User: The target is a DUF2946 family protein.

Target sequence: MDDIVKQAMAKWPNVPNCYGWLGLDARGNWRMRDERAQQLGLAGDKLSNPALVGFIVRNYGSDERGCWYFQNGPQRVYLNLETTPFVARTDPAAGFALHTGAAFAPEAAWLTEAGELVLRQGDTVAQLDDRDMAQAMERLEIGGRPAGDDALLAWLSAADATRGQTPDRTAPATDAAPNRGLSPVSAPLVLRAGGRDIPVQHLRSEDIPSRFNFQRLPAA

Starting binder: SEEEEVRRELERLREEVEEKLEEAGDDEEERERLEEEFIYQVIGVLGPLPEETIRYWLKFVFEVLEDD

This is the structural model for those sequences.
Amino acid sequence: MDDIVKQAMAKWPNVPNCYGWLGLDARGNWRMRDERAQQLGLAGDKLSNPALVGFIVRNYGSDERGCWYFQNGPQRVYLNLETTPFVARTDPAAGFALHTGAAFAPEAAWLTEAGELVLRQGDTVAQLDDRDMAQAMERLEIGGRPAGDDALLAWLSAADATRGQTPDRTAPATDAAPNRGLSPVSAPLVLRAGGRDIPVQHLRSEDIPSRFNFQRLPAA
Amino acid sequence: SEEEEVRRELERLREEVEEKLEEAGDDEEERERLEEEFIYQVIGVLGPLPEETIRYWLKFVFEVLEDD
Repeated sequence: MDDIVKQAMAKWPNVPNCYGWLGLDARGNWRMRDERAQQLGLAGDKLSNPALVGFIVRNYGSDERGCWYFQNGPQRVYLNLETTPFVARTDPAAGFALHTGAAFAPEAAWLTEAGELVLRQGDTVAQLDDRDMAQAMERLEIGGRPAGDDALLAWLSAADATRGQTPDRTAPATDAAPNRGLSPVSAPLVLRAGGRDIPVQHLRSEDIPSRFNFQRLPAA
Repeated sequence: SEEEEVRRELERLREEVEEKLEEAGDDEEERERLEEEFIYQVIGVLGPLPEETIRYWLKFVFEVLEDD
């Protein structure tokens, strides 16, 4: 967070929070949502100026509710998120990079029935930009073999069938124990990245925000 | 009025950054530095207007920096 922003917060400590004016889309673009865009539920106009984007990025964070905002001097400007608080791209040098420009080394991955690939490093959660899904698909393996479309559909169907048979509301999403007495599940899905095999778990698209403790549409 | 003083100061800042950007020409590094300074100057002017701060800031900055 910039020093001049910290000074502004100290000087004007009671500025009301701002909601609905800024968005982050599924391709990592920051968007300004004027009053018309807000009324119509539109994504807004892309912000592309490097100085402005850099300022937003340097002052971007979350609160205790899992709501993401950037600190615009004395005022928190909360973000409407189309997907996740960060968006990932594949990168030739780093493997992946965040929409902020930072290098990204995911430790875990989730694939949804909608074809969304969600990646995590520590507390940083980033859905992969859909333009990079074809390249990412080349890195997916089932049983040590490249995963084709049919194998992925079978994997998703098997994962969904297992979840529906024995829902466990108390099991942690990252450490779910195998269900005893059920048929064997399909071979594990793995994402090969950076010389590592990253395990891929199933996740319903609608569960992404709750699974990773963030809100897409903050409100006062 | 305080709002009129803020608008005059914002217009002064706009004229200043536009003049400096014209002087910088195609020097992308200098242009980015000038635009960053402009952003900080606007924050200093708009801080006293809490309910309208983001509207003035985003709209004003967008018009100056994102328009061709």

Reply: Every structure here is computed, and each gain, loss or tie is likewise an estimate, not a measurement.

User: The first round is Glu32Val, in the binder's second helix, where the glutamate rests against the target's Pro50 and Ala51. What happens?

Reply: It comes out ahead in the prediction and becomes the baseline. Valine keeps only the Ala51 contact, and the binder's Glu36 now touches that alanine too. A small nonpolar group probably suits this nonpolar spot better than a charged one.

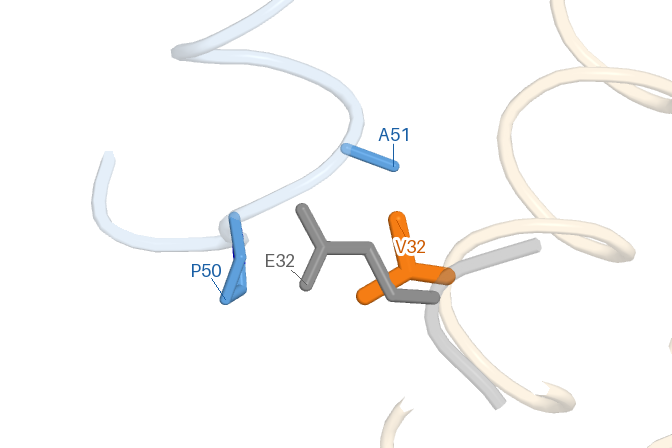
Glu32Val beside the target's Pro50 and Ala51, with the old side chain gray, the new one orange and target residues blue. Throughout, dashed lines are the polar contacts of just the one model drawn; the description keeps to bonds found in a majority of the models.

User: Next is Ile39Val, on the same helix. The isoleucine lies against the target's Ala51, Leu52 and Phe55.

Reply: The prediction puts it far behind, so isoleucine stays. No reliable pose emerges, leaving the new contacts unknown. Valine is just one carbon smaller, which suggests that this hydrophobic patch needs filling closely.

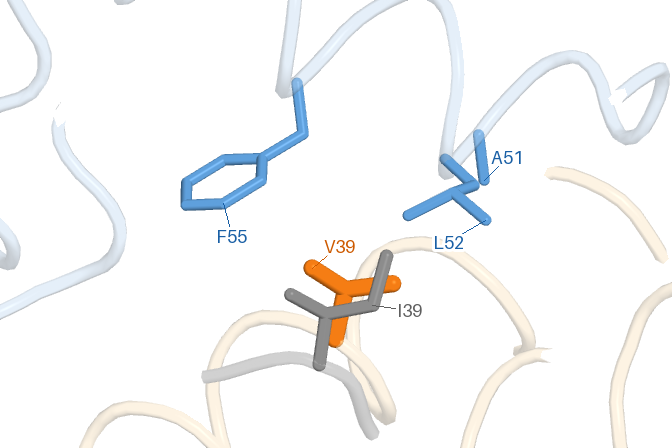
Ile39Val with the target's Ala51, Leu52 and Phe55.

User: What about Arg14Lys, Ile54Thr and Leu58Phe together? Arg14, in the first helix, has no stable target contact. In the third, Ile54 touches the target's Gln75 and Leu58 its Trp21.

Reply: The trio comes out ahead, and all three join the baseline. Lys14 makes no lasting contact and Thr54 only grazes Gln75, while Phe58 reaches the target's Trp21, Leu22, Met32 and Val77. The larger ring plausibly fills that hydrophobic surface better, though this round cannot apportion credit.

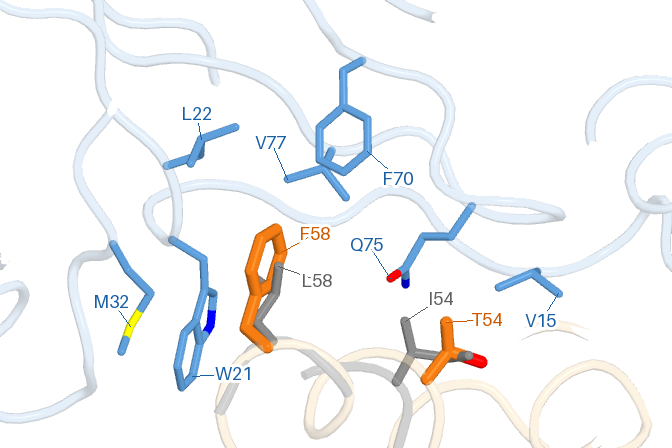
Leu58Phe and Ile54Thr near the target's Trp21, Leu22, Met32, Gln75 and Val77.

User: Now Glu35Asp in the second helix and Leu65Glu in the third. Glu35 hydrogen-bonds to the target's Asn49, and Leu65 leans on that same residue and bonds to it through the backbone.

Reply: This pair falls behind in the prediction and is dropped. The pose shifts: Asp35 retains the Asn49 bond, but Glu65 bonds to the target's Ser48 and, backbone to backbone, its Lys46. The binder's Phe62 trades the target's Met32 and Asp45 for Asn49 and Leu52. A charge at 65 may upset the fit, but either replacement could be responsible.

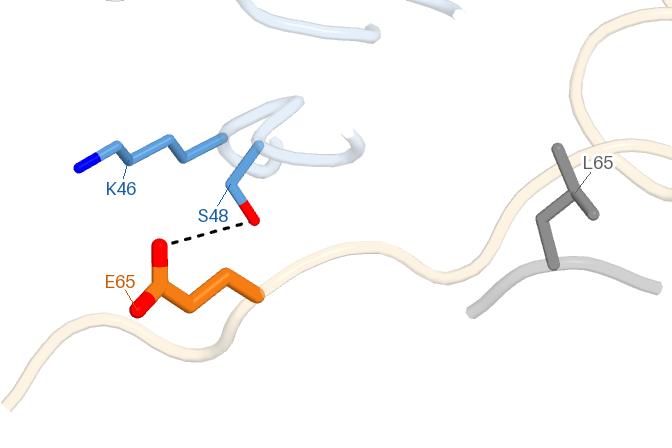
Leu65Glu with the target's Lys46 and Ser48, the old binder overlaid on the new pose.

User: How does Trp57Phe fare? This third-helix tryptophan contacts the target's Leu52, Phe55, Phe70 and Asn72.

Reply: Phenylalanine comes out ahead and is carried forward. It keeps all those partners except Phe70, and the binder's Thr54 gains a backbone hydrogen bond to the target's Gln75, although a few contacts elsewhere disappear. The smaller ring may let the helix settle more comfortably while still covering the hydrophobic patch.

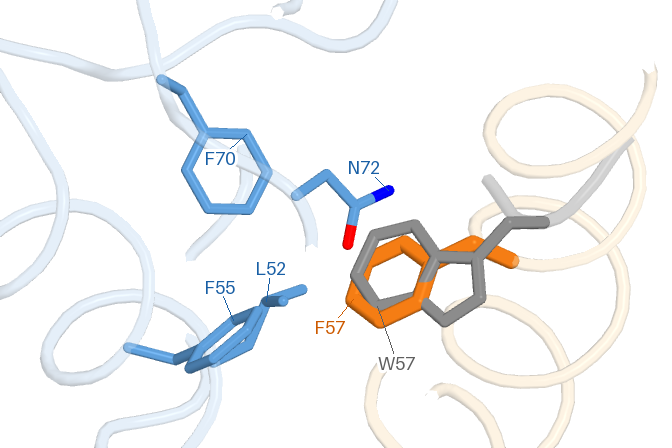
Trp57Phe among the target's Leu52, Phe55, Phe70 and Asn72.

User: And Phe57Lys, replacing the ring that now sits on the target's Leu52, Phe55 and Asn72?

Reply: Lysine ends up behind in the prediction, so Phe57 remains. It finds no consistent partner, and the binder's Thr54 loses the target's Cys18 and Trp21. A flexible, charged chain is probably a poor match for this largely nonpolar site.

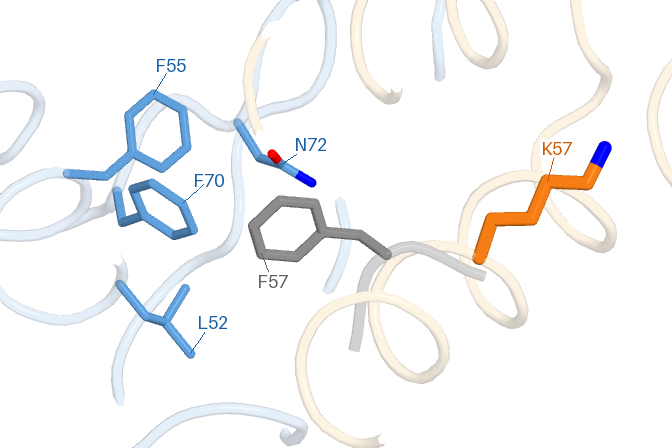
Phe57Lys with the target's Leu52, Phe55, Phe70 and Asn72.

User: Take Leu65Tyr alone. The baseline leucine has its side-chain contact and backbone bond with the target's Asn49.

Reply: That comes out far behind and is discarded. Tyrosine touches the target's Asn49 and Leu52, but the backbone bond goes. The binder's neighboring Glu66 also loses the target's Leu47 and its hydrogen bonds to Ser48. The ring may be too bulky to sit properly against this loop.

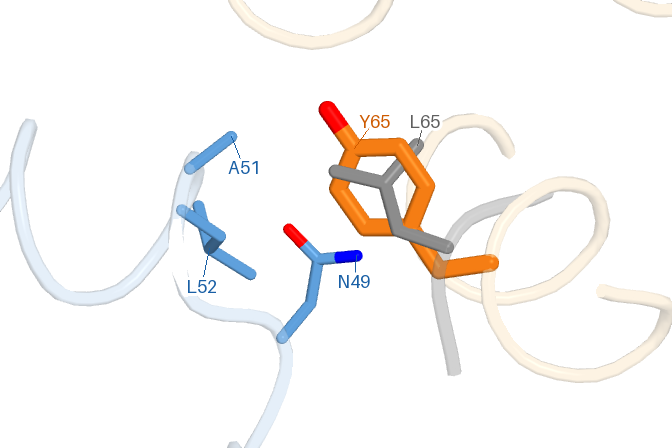
Leu65Tyr beside the target's Asn49, Ala51 and Leu52.

User: This round pairs Phe57Leu with Val61Met, a helical turn apart. Phe57 covers the target's Leu52, Phe55 and Asn72, and Val61 meets Leu52.

Reply: The prediction places the pair behind the baseline, which stands. Leu57 only brushes Asn72, and Met61 makes glancing contact with all three target residues. Both are hydrophobic, so shape probably matters too: the methionine does not seem to make up for the missing ring.

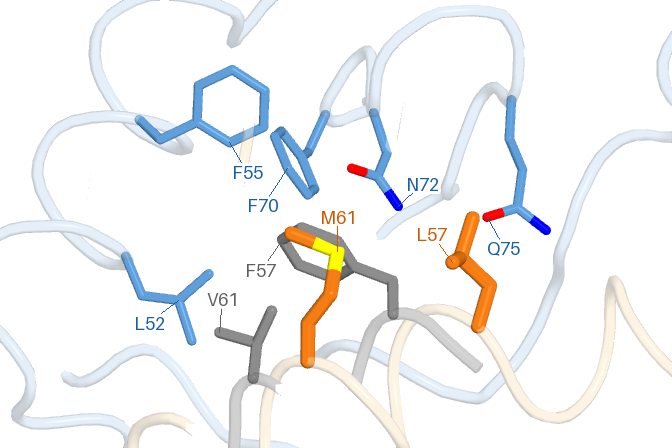
Phe57Leu and Val61Met near the target's Leu52, Phe55 and Asn72.

User: Consider Glu36Ser, Glu51Gln and Phe62Gln. Glu36 touches the target's Ala51 and forms a salt bridge with its Arg58. Glu51, in a binder loop, skims the target's Val15, Pro16 and Gln75. Phe62, in the third helix, lies on the target's Met32, Asp45 and Leu47.

Reply: Together they land far behind in the prediction, and none is kept. Ser36 loses the salt bridge and hardly reaches Ala51, Gln51 has no steady partner, and Gln62 retains only Leu47. The binder's Glu66 also lets go of the target's Leu47 and Ser48. Losing the charge pair is one plausible cause, but the effects cannot be separated.

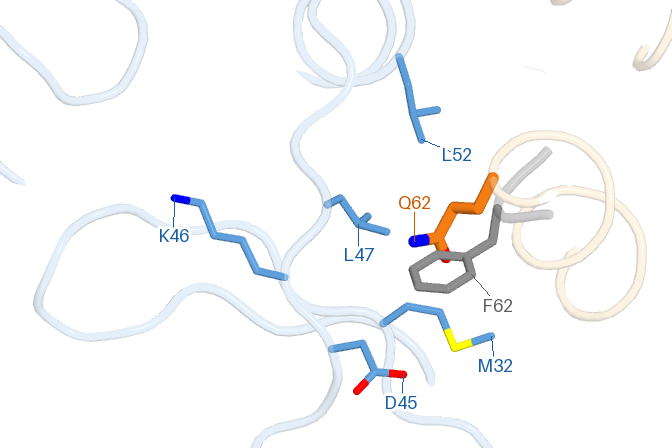
Phe62Gln with the target's Met32, Asp45 and Leu47.

User: What does Glu35Thr do by itself, given the glutamate's hydrogen bond to the target's Asn49?

Reply: It comes out behind, so glutamate stays. Threonine rests on the target's Ala51 instead, while the binder's Leu65 loses its backbone bond to Asn49. A side chain branching so near the backbone may disturb the helix or its seating.

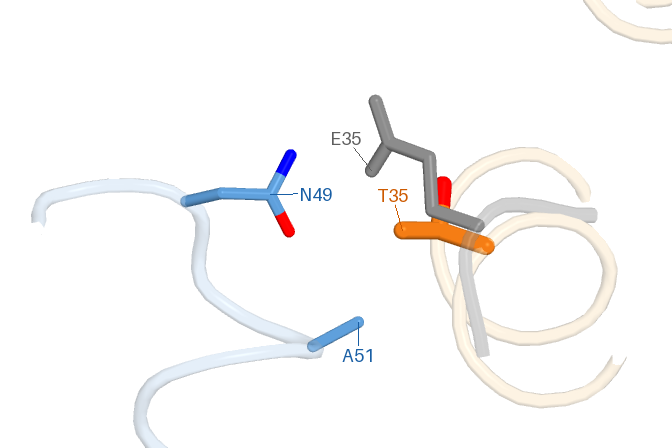
Glu35Thr beside the target's Asn49 and Ala51.

User: Then Glu51Ile with Leu65Val? Glu51 lightly touches the target's Val15, Pro16 and Gln75, and Leu65 sits against its Asn49.

Reply: The baseline holds, with this pair predicted behind it. Ile51 just grazes Gln75, while Val65 keeps both interactions with Asn49 and adds the target's Leu52. These contacts do not clearly explain the decline.

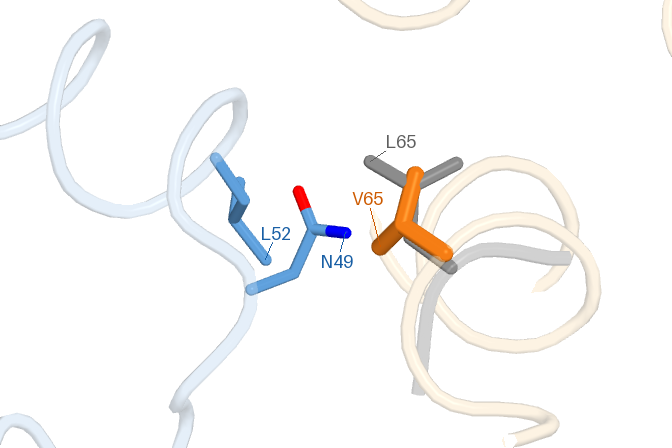
Leu65Val with the target's Asn49 and Leu52.

User: Glu35Gly removes the side chain that bonds to the target's Asn49. What is the result?

Reply: It comes out about level in the prediction, and the baseline keeps Glu35. Glycine scarcely touches the target's Ala51. The hydrogen bond therefore looks dispensable, and threonine's setback more likely reflects what it introduced than what it removed.

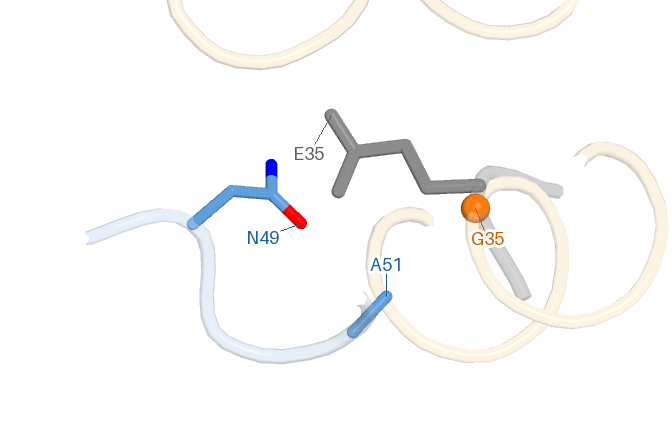
Glu35Gly near the target's Asn49 and Ala51.

User: Next come Tyr40Asn, Arg55His and Glu66Ser. Tyr40, in the second helix, hydrogen-bonds to the target's Asp2 and Arg58 and presses on its Asp2, Ile4 and Phe55. In the third, Arg55 lies on the target's Trp21, and Glu66 spans its Leu47, Ser48 and Asn49, bonding to the latter two.

Reply: The set comes out behind and is not adopted. His55 still meets Trp21, but Asn40 keeps only Ile4, and Ser66 holds nothing consistently. The salt bridge from the binder's Glu36 to the target's Arg58 goes too. The shorter side chains probably cannot reach their partners, though no single replacement can be blamed.

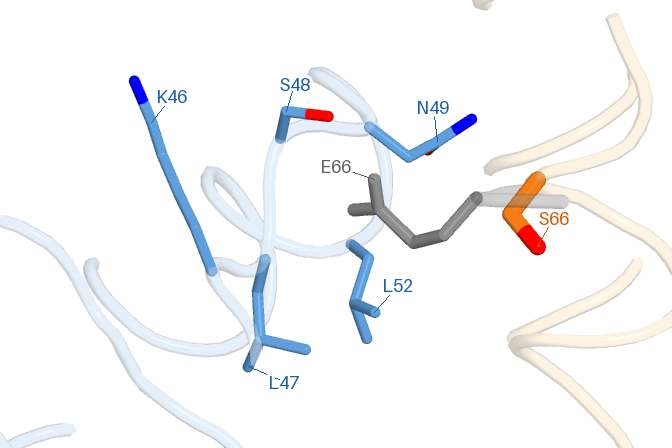
Glu66Ser beside the target's Leu47, Ser48 and Asn49.

User: How about Phe58Thr? In the current baseline, this ring sits on the target's Trp21 and Met32.

Reply: Threonine trails far behind in the prediction, so Phe58 is retained. It hydrogen-bonds to the target's Gln75 but gives up both hydrophobic partners, and the binder's Ile39 loses the target's Ala51. One polar bond apparently cannot replace broad nonpolar packing here.

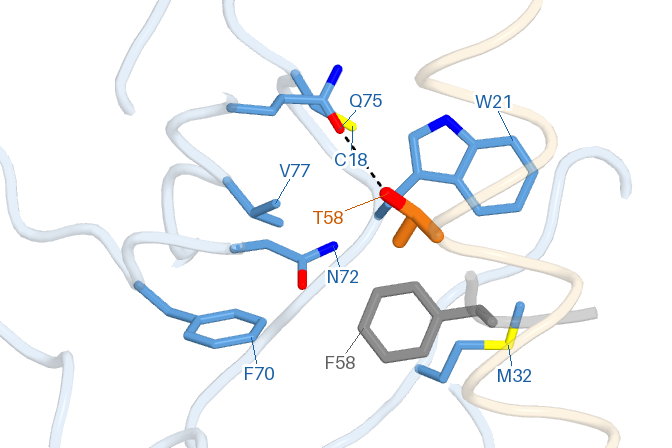
Phe58Thr with the target's Trp21, Met32 and Gln75.

User: And Pro50Tyr with Phe62Gly? The binder's loop proline touches the target's Val15, and Phe62 contacts its Met32, Asp45 and Leu47.

Reply: This combination comes out ahead in the prediction and becomes the baseline. Tyr50 covers the target's Val15 and Pro16, while Gly62 has no stable contact. The binder's Thr53 gains the target's Pro74, Thr54 bonds to its Asn72, and Phe58 reaches its Leu47, although Thr54 and Glu66 each shed some contacts. Tyrosine may add useful packing while glycine makes room for the helix to resettle, but neither is tested alone.

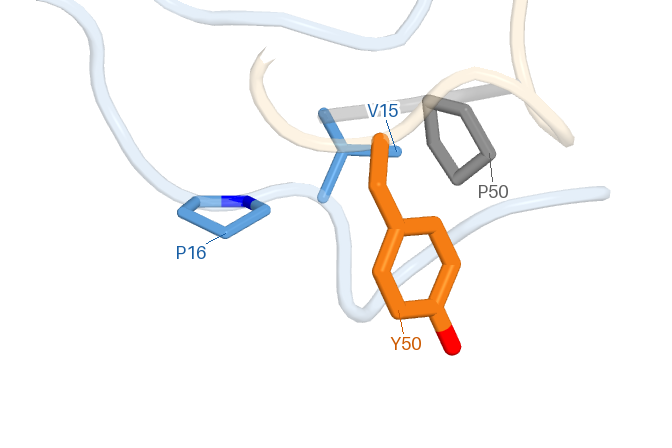
Pro50Tyr against the target's Val15 and Pro16.

User: Which design is best overall?

Reply: That last one, which comes out far ahead of the start in the prediction, with a confidently modelled interface. It carries Arg14Lys, Glu32Val, Pro50Tyr, Ile54Thr, Trp57Phe, Leu58Phe and Phe62Gly.

Final binder: SEEEEVRRELERLKEEVEEKLEEAGDDEEERVRLEEEFIYQVIGVLGPLYEETTRYFFKFVGEVLEDD

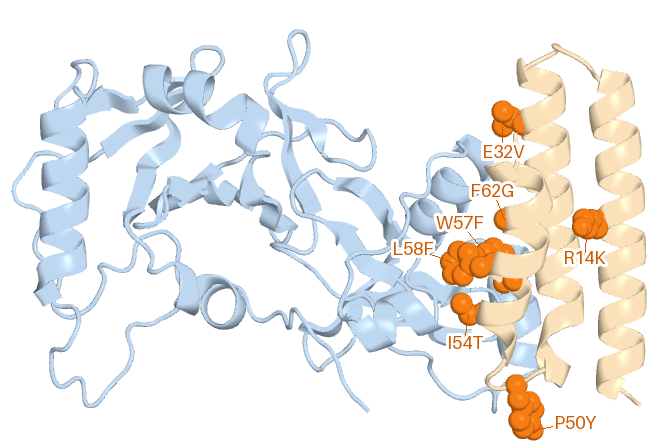
The whole final complex, with the target pale blue, the binder pale orange and side chains that differ from the start as orange spheres.

User: So what does this target want from a binder?

Reply: The predictions favor closely fitted hydrophobic side chains at three binder positions: isoleucine at 39 against the target's Ala51, Leu52 and Phe55; phenylalanine at 57 against its Leu52, Phe55 and Asn72; and phenylalanine at 58 against its Met32 and nearby nonpolar residues. They also prefer valine to glutamate at 32, and leucine to tyrosine at 65, beside the target's Asn49.

With less certainty, since these only change in groups, they favor keeping the binder's Glu36 and Tyr40 facing the target's Arg58 and Glu66 by its Asn49, along with Tyr50 over its Val15 and Pro16 and Thr54 bonding to its Asn72 and Gln75. Neither the binder's Glu35 hydrogen bond nor a ring at 62 appears essential.

The replacements to avoid, by these estimates, are valine at 39, lysine at 57, threonine at 35 or 58, and a bulky ring at 65.